# A nanobody against a bacterial plasmid stabilization protein

Our target was a plasmid stabilization protein from bacteria, and our binder was a 118-residue nanobody.

Target sequence: MKIVFKDTFVSRLENQIDFIAQNNPINARKFKNELFNLIKEIPFYPRKHRKSIWYDNEDIRDLIFKGYTIVYRINKTTIEIFGFVKYQQSPD

Starting nanobody: EVQLVESGGGLVQPGGSLTLSCAASGFTVSLASAAWYRQAPGKKRELVAGITLRGGTQYMDSVKGRFTISRDNAKNSVYLQMNSLRAEDTAVYYCAAVRQIDAPDIYWGQGTLVTVSS

The two are predicted to dock like this:
């Protein structure tokens, strides 16, 4: 399976990485590296992460990472990463 | 403008019950997925319960059988019925909503405090 990143996910992730980097560039790099290590494992175990709480679709899954939910869809030949949702509420 | 306003929090004895309400404005609750999160002092915010457009529910393990999430489309509101409350349920409870779109955005209420203490 190939991983496909939707533009909105990429944009939101880049904005968050830039925000973290303003205060701590080392933590921003760790955040990015750890997240992508988890994402690259999804094709091996697509249903490891729980069914999304937001959608009526068992093929949409929620990966929980450090106060964020990464939402992805399991397709026939692709894993589509499309959601980046911050649930640790704080002023931005 | 989307707004979520929580109410119903307060001080309650262990074993007691509370009903939290989340009144929505600026969108129709029947067209959104909703959830309750909570944040205890010094802890990270965590998912408590979620409800989808078609009424599918999910709960964190520690609240299963004690809490019930529901939606009332006529009142444009989401509820959390909390029974058999325990001290570890003490937290600020936040209502959240996501309109189902290809790029989900989450909207938050301001929170309501629940204190479970003798």
């Amino acid at each position: 399976m190939k991983i496909v990143f939707k533009d909105t996910f990429v944009s939101r992730l880049e904005n968050q990485i830039d925000f973290i980097a303003q205060n701590n560039p080392i933590n921003a790099r760790k955040f990015k590296n750890e997240l992508f290590n988890l994402i690259k494992e999804i094709p091996f175990y697509p249903r490891k992460h729980r069914k999304s709480i937001w959608y009526d679709n068992e093929d949409i899954r929620d990966l929980i990472f450090k106060g964020y939910t990464i939402v992805y869809r399991i397709n026939k030949t692709t894993i589509e990463i499309f959601g980046f949702v911050k649930y640790q509420q704080s002023p931005d | 403008e989307v707004q979520l306003v929580e109410s119903g929090g307060g001080l309650v004895q262990p074993g007691g019950s509370l009903t939290l309400s989340c009144a929505a404005s600026g969108f129709t609750v029947s067209l959104a997925s909703a959830a309750w999160y909570r944040q205890a002092p010094g802890k990270k915010r965590e998912l408590v319960a979620g409800i989808t457009l078609r009424g599918g529910t999910q709960y964190m393990d520690s609240v299963k059988g004690r809490f019930t999430i529901s939606r009332d489309n006529a009142k444009n509101s989401v509820y959390l019925q909390m029974n058999s409350l325990r001290a570890e349920d003490t937290a600020v409870y936040y209502c959240a909503a996501v309109r189902q779109i290809d790029a989900p955005d989450i909207y938050w209420g301001q929170g309501t405090l629940v204190t479970v203490s003798s």

The site combined the target's loops at R50 to D56 and Y87 to Q89, strand residues including V71, F82 and V85, and the helical residues T8 and R12. Numbering runs sequentially along each chain, with no antibody scheme. Nothing was measured at the bench: all structures and effects on binding were computed.

## 1. G56R

We begin in CDR2, where G56R gave a better predicted binder and became the baseline. Like the glycine, the arginine only grazed target D56, while binder I101 lost its backbone hydrogen bond to target Y55. These contacts did not explain the gain.

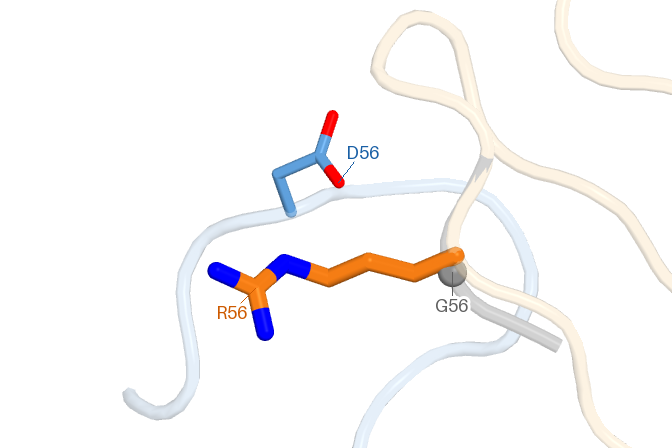
G56R beside target D56, with the old residue in gray, the new one in orange and the target in blue. Only one of the repeated predictions is pictured each time, with dashes for its possible hydrogen bonds; some don't hold up in repeat predictions, and the text doesn't count them.

## 2. S33L

In CDR1, S33L was predicted to be severely damaging. The serine had rested against target W54 and hydrogen-bonded to its backbone, but the mutant could not be placed reliably. Leucine is larger and lacks a hydroxyl, and either difference may have mattered.

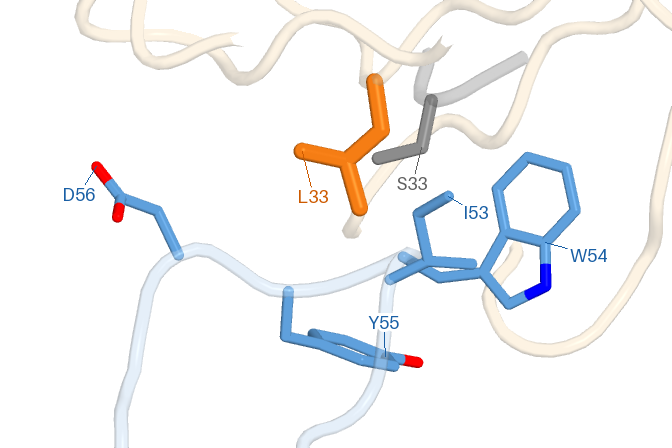
S33L with target I53, W54, Y55 and D56.

## 3. Q100N

The CDR3 change Q100N was predicted to be tolerated, with no real gain, so glutamine stayed. It had hydrogen-bonded to the backbone of target W54 and lain against Y55, which the shorter asparagine scarcely reached. New contacts elsewhere, from binder I101 to target Y55 and binder R45 to target Q89, may have compensated.

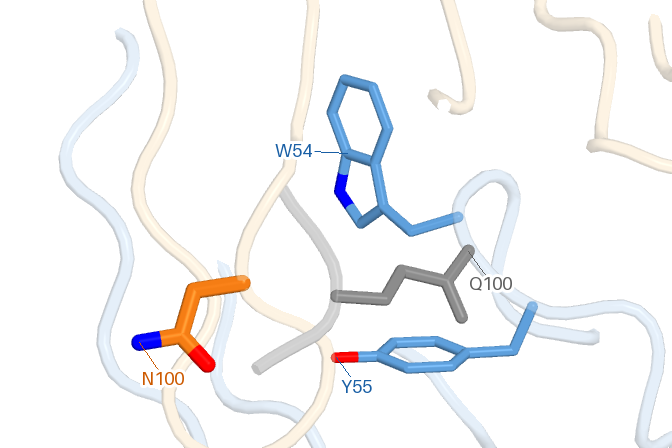
Q100N with target W54 and Y55.

## 4. T52D

Back in CDR2, T52D badly underperformed the baseline in silico. The threonine had touched target Y55 and D56, hydrogen-bonding to the latter, whereas aspartate yielded no trustworthy binding arrangement. Placing one carboxylate beside another plausibly turned that hydrogen bond into repulsion.

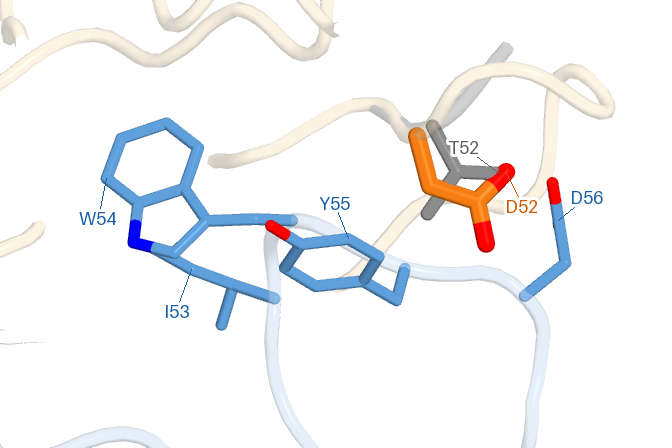
T52D laid onto the baseline's pose, with target I53, W54, Y55 and D56.

## 5. I106W

The I106W mutant was a far poorer predicted binder. This CDR3 isoleucine had nestled against target W54 and V85. With tryptophan the complex was too uncertain to read, perhaps because the broad ring needed more room than this patch offered.

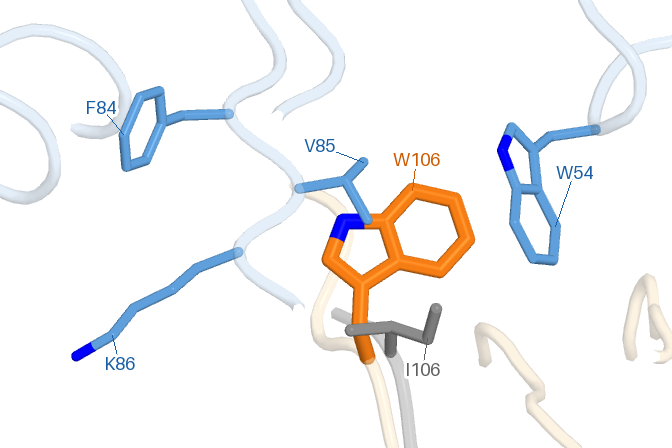
I106W with target W54, F84, V85 and K86.

## 6. Q100R

Q100R underperformed in silico. Arginine gave up glutamine's hydrogen bond to the target W54 backbone and only brushed Y55, although binder R45 gained contact with target Q89. Asparagine had lost the same bond without penalty, so the difference may have lain in arginine's bulk or charge, or in the absence of new contacts from binder I101.

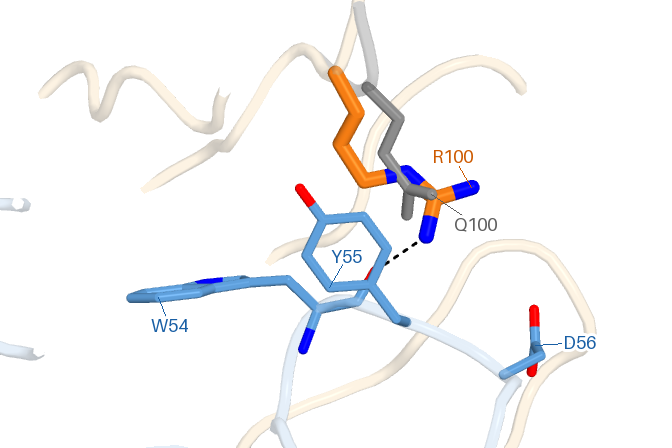
Q100R with target W54, Y55 and D56.

## 7. R56K

Next came R56K, a change predicted to be highly damaging. The baseline's arginine had made only a glancing contact with target D56, yet the lysine mutant had no dependable placement. Positive charge alone was apparently insufficient, though that slight contact could not tell us why.

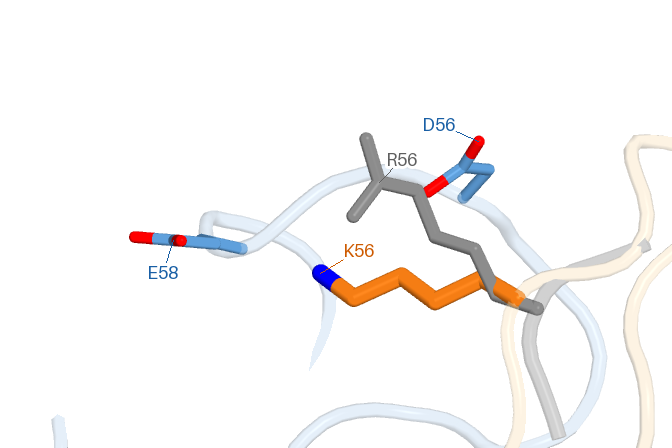
R56K with target D56 and E58.

## 8. Q100I

With Q100I we had a poorer predicted binder. Isoleucine lay against both target W54 and Y55, but its side chain could not supply glutamine's hydrogen bond. A branched, nonpolar residue seemed a poor trade here, even beside aromatic neighbours.

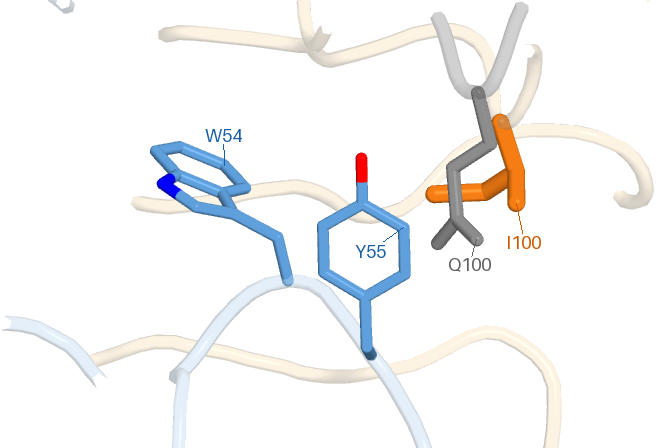
Q100I with target W54 and Y55.

## 9. A103Q

A103Q, in CDR3, performed about level with the baseline in silico and was not kept. Alanine had touched target T8, and glutamine reached R12 as well. There seemed to be room beside this helix, but filling it brought no predicted benefit.

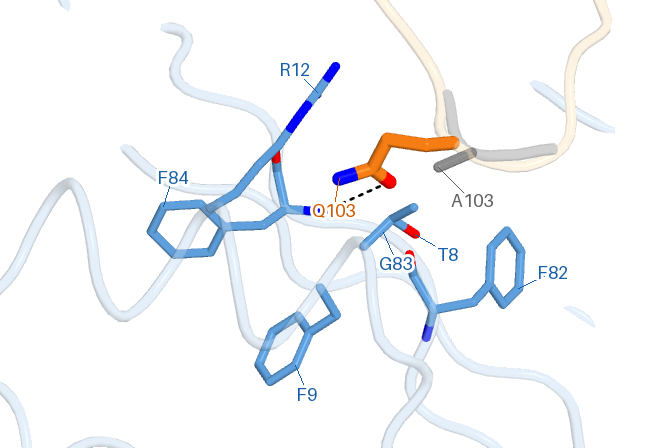
A103Q with target residues including T8, F9, R12 and F82.

## 10. I106P

I106P was predicted to be advantageous, making G56R/I106P the baseline. Proline kept isoleucine's contacts with target W54 and V85, and the additions came elsewhere. Binder P104 met target W54, binder D102 formed a backbone hydrogen bond to target Y55, and framework K44 reached target Q88. Because proline restricts the backbone, it may have held CDR3 in a shape that fitted the site.

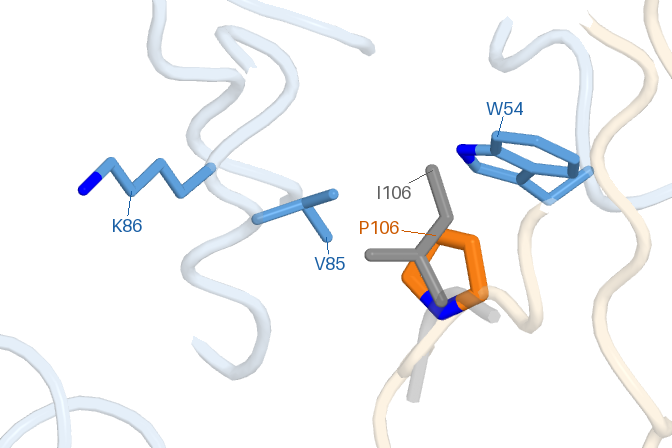
I106P with target W54, V85 and K86.

## 11. P104M

Nearby, P104M produced a much poorer predicted binder. The proline had sat among target W54, Y55, V71, F82, G83 and V85, with a backbone hydrogen bond to R12. Methionine preserved all of this except the F82 contact. However, the recently gained contacts of binder K44 and D102 disappeared, and binder P106 parted from target W54. This suggested that the ring at 104 helped to shape the loop.

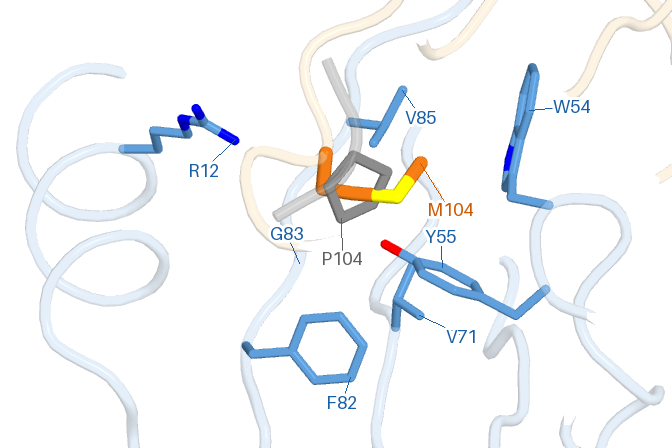
P104M with target R12, W54, Y55, V71, F82, G83 and V85.

## 12. L53R

The CDR2 mutant L53R outperformed the baseline in silico, and the change was carried forward. Leucine and arginine alike only skimmed target D56, so direct contacts left the gain unexplained. Longer-range attraction to that acidic residue was one possibility.

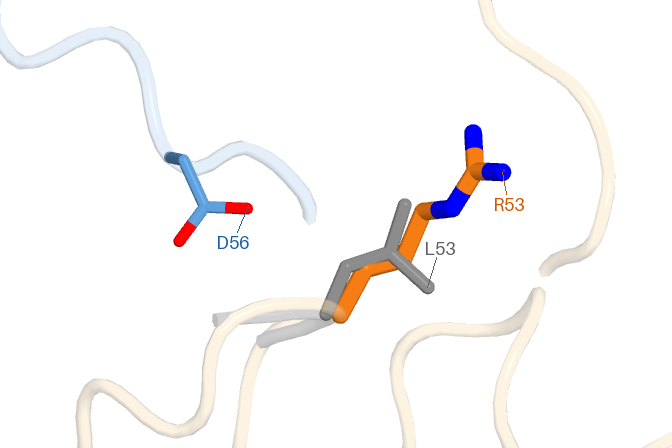
L53R beside target D56.

## 13. V98L

V98L, in CDR3, was predicted to be strongly damaging. Valine had touched target W54, and leucine added Y55. Binder D105 also gained a salt bridge with target R12, and binder P104 reached target G83. Against that, P104 lost target W54, binder A103 lost target T8, and binder R45 lost target Q89. One extra carbon may have been enough to shift how the nanobody sat.

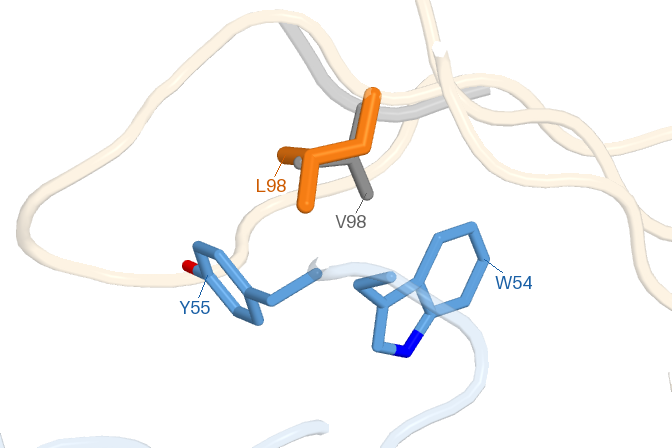
V98L with target W54 and Y55.

## 14. S33M

S33M underperformed by a wide margin in silico. Serine had contacted target W54 and hydrogen-bonded to its backbone, while methionine left the complex poorly defined. Since flexible methionine fared like branched leucine, the position probably required small size, a hydroxyl or both.

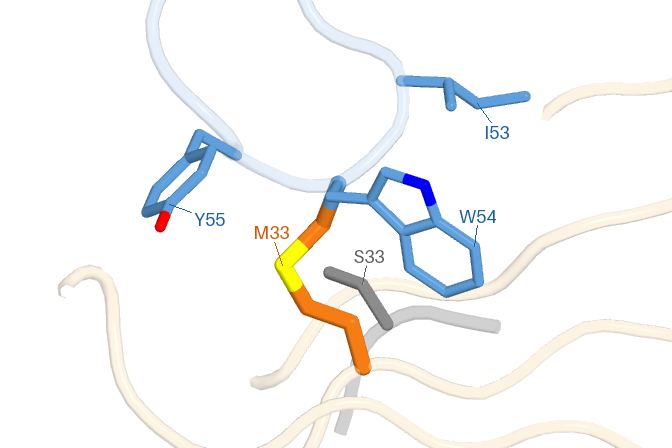
S33M with target I53, W54 and Y55.

## 15. Q100L

Q100L made the nanobody a far poorer predicted binder. In this baseline, glutamine only grazed target Y55, so we cannot blame the loss of its earlier hydrogen bond. Leucine pressed against target W54 and Y55, but binder Y37 lost its contact with the former and binder D102 its backbone hydrogen bond to the latter. The added nonpolar contact may have displaced more useful interactions.

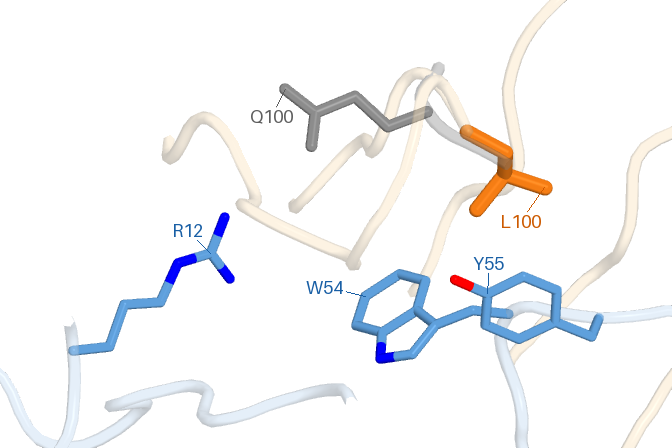
Q100L with target R12, W54 and Y55.

## 16. R54H

In CDR2, R54H was predicted to be damaging. Arginine had lain against target D56 and made a backbone hydrogen bond to it. Histidine retained both interactions and added another hydrogen bond. Histidine is mostly neutral, however, so the lost charge attraction may have outweighed that addition.

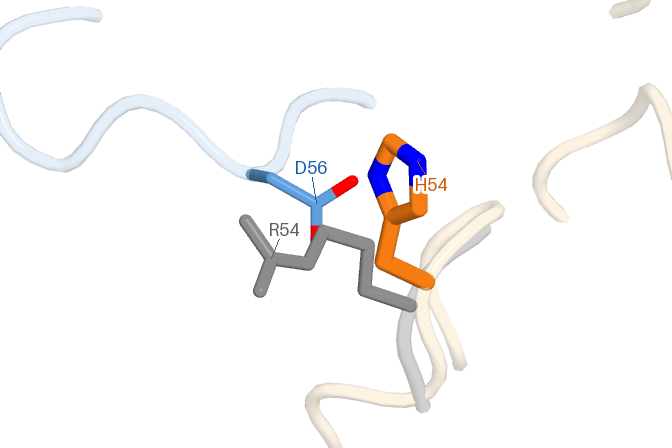
R54H beside target D56.

## The best design and what the target favored

The best design overall was L53R/G56R/I106P, a far better predicted binder than the start, with a confidently modelled interface.

Final nanobody: EVQLVESGGGLVQPGGSLTLSCAASGFTVSLASAAWYRQAPGKKRELVAGITRRGRTQYMDSVKGRFTISRDNAKNSVYLQMNSLRAEDTAVYYCAAVRQIDAPDPYWGQGTLVTVSS

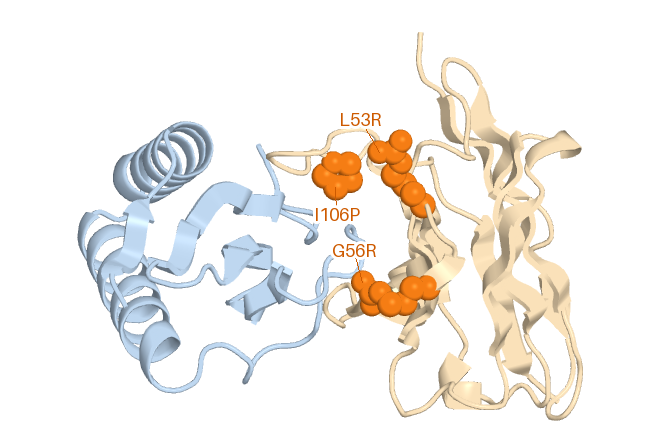
The final complex, with the target in pale blue, the binder in pale orange and the side chains of L53R/G56R/I106P as orange spheres.

So what did this target want? The predictions favored a close fit around target W54, supplied by binder S33, A35, Y37, V98, P104 and P106. Compact residues did best where tested: a hydrogen-bonding serine at 33, valine at 98, and prolines at 104 and 106, which also covered the target's strands. Framework residues Y37, K44, R45 and W108 extended the interface along target Y87 to Q89.

Near target D56, the predictions favored a neutral hydrogen-bonding threonine at binder position 52 and arginines at 53, 54 and 56. In the final model, binder R56 hydrogen-bonded to the backbone of target S52 and Y55, a bridging role that may suit arginine better than lysine. Binder position 100 did best with a neutral amide, while 103 accepted alanine or glutamine.

The changes to avoid in the binder, on these predictions, were added bulk at 33, 98 or 106, an acid at 52, histidine at 54, lysine at 56, methionine at 104, and arginine or a branched nonpolar residue at 100. An extra contact was no guarantee of better predicted binding, especially when it disturbed the fit around target W54 and Y55.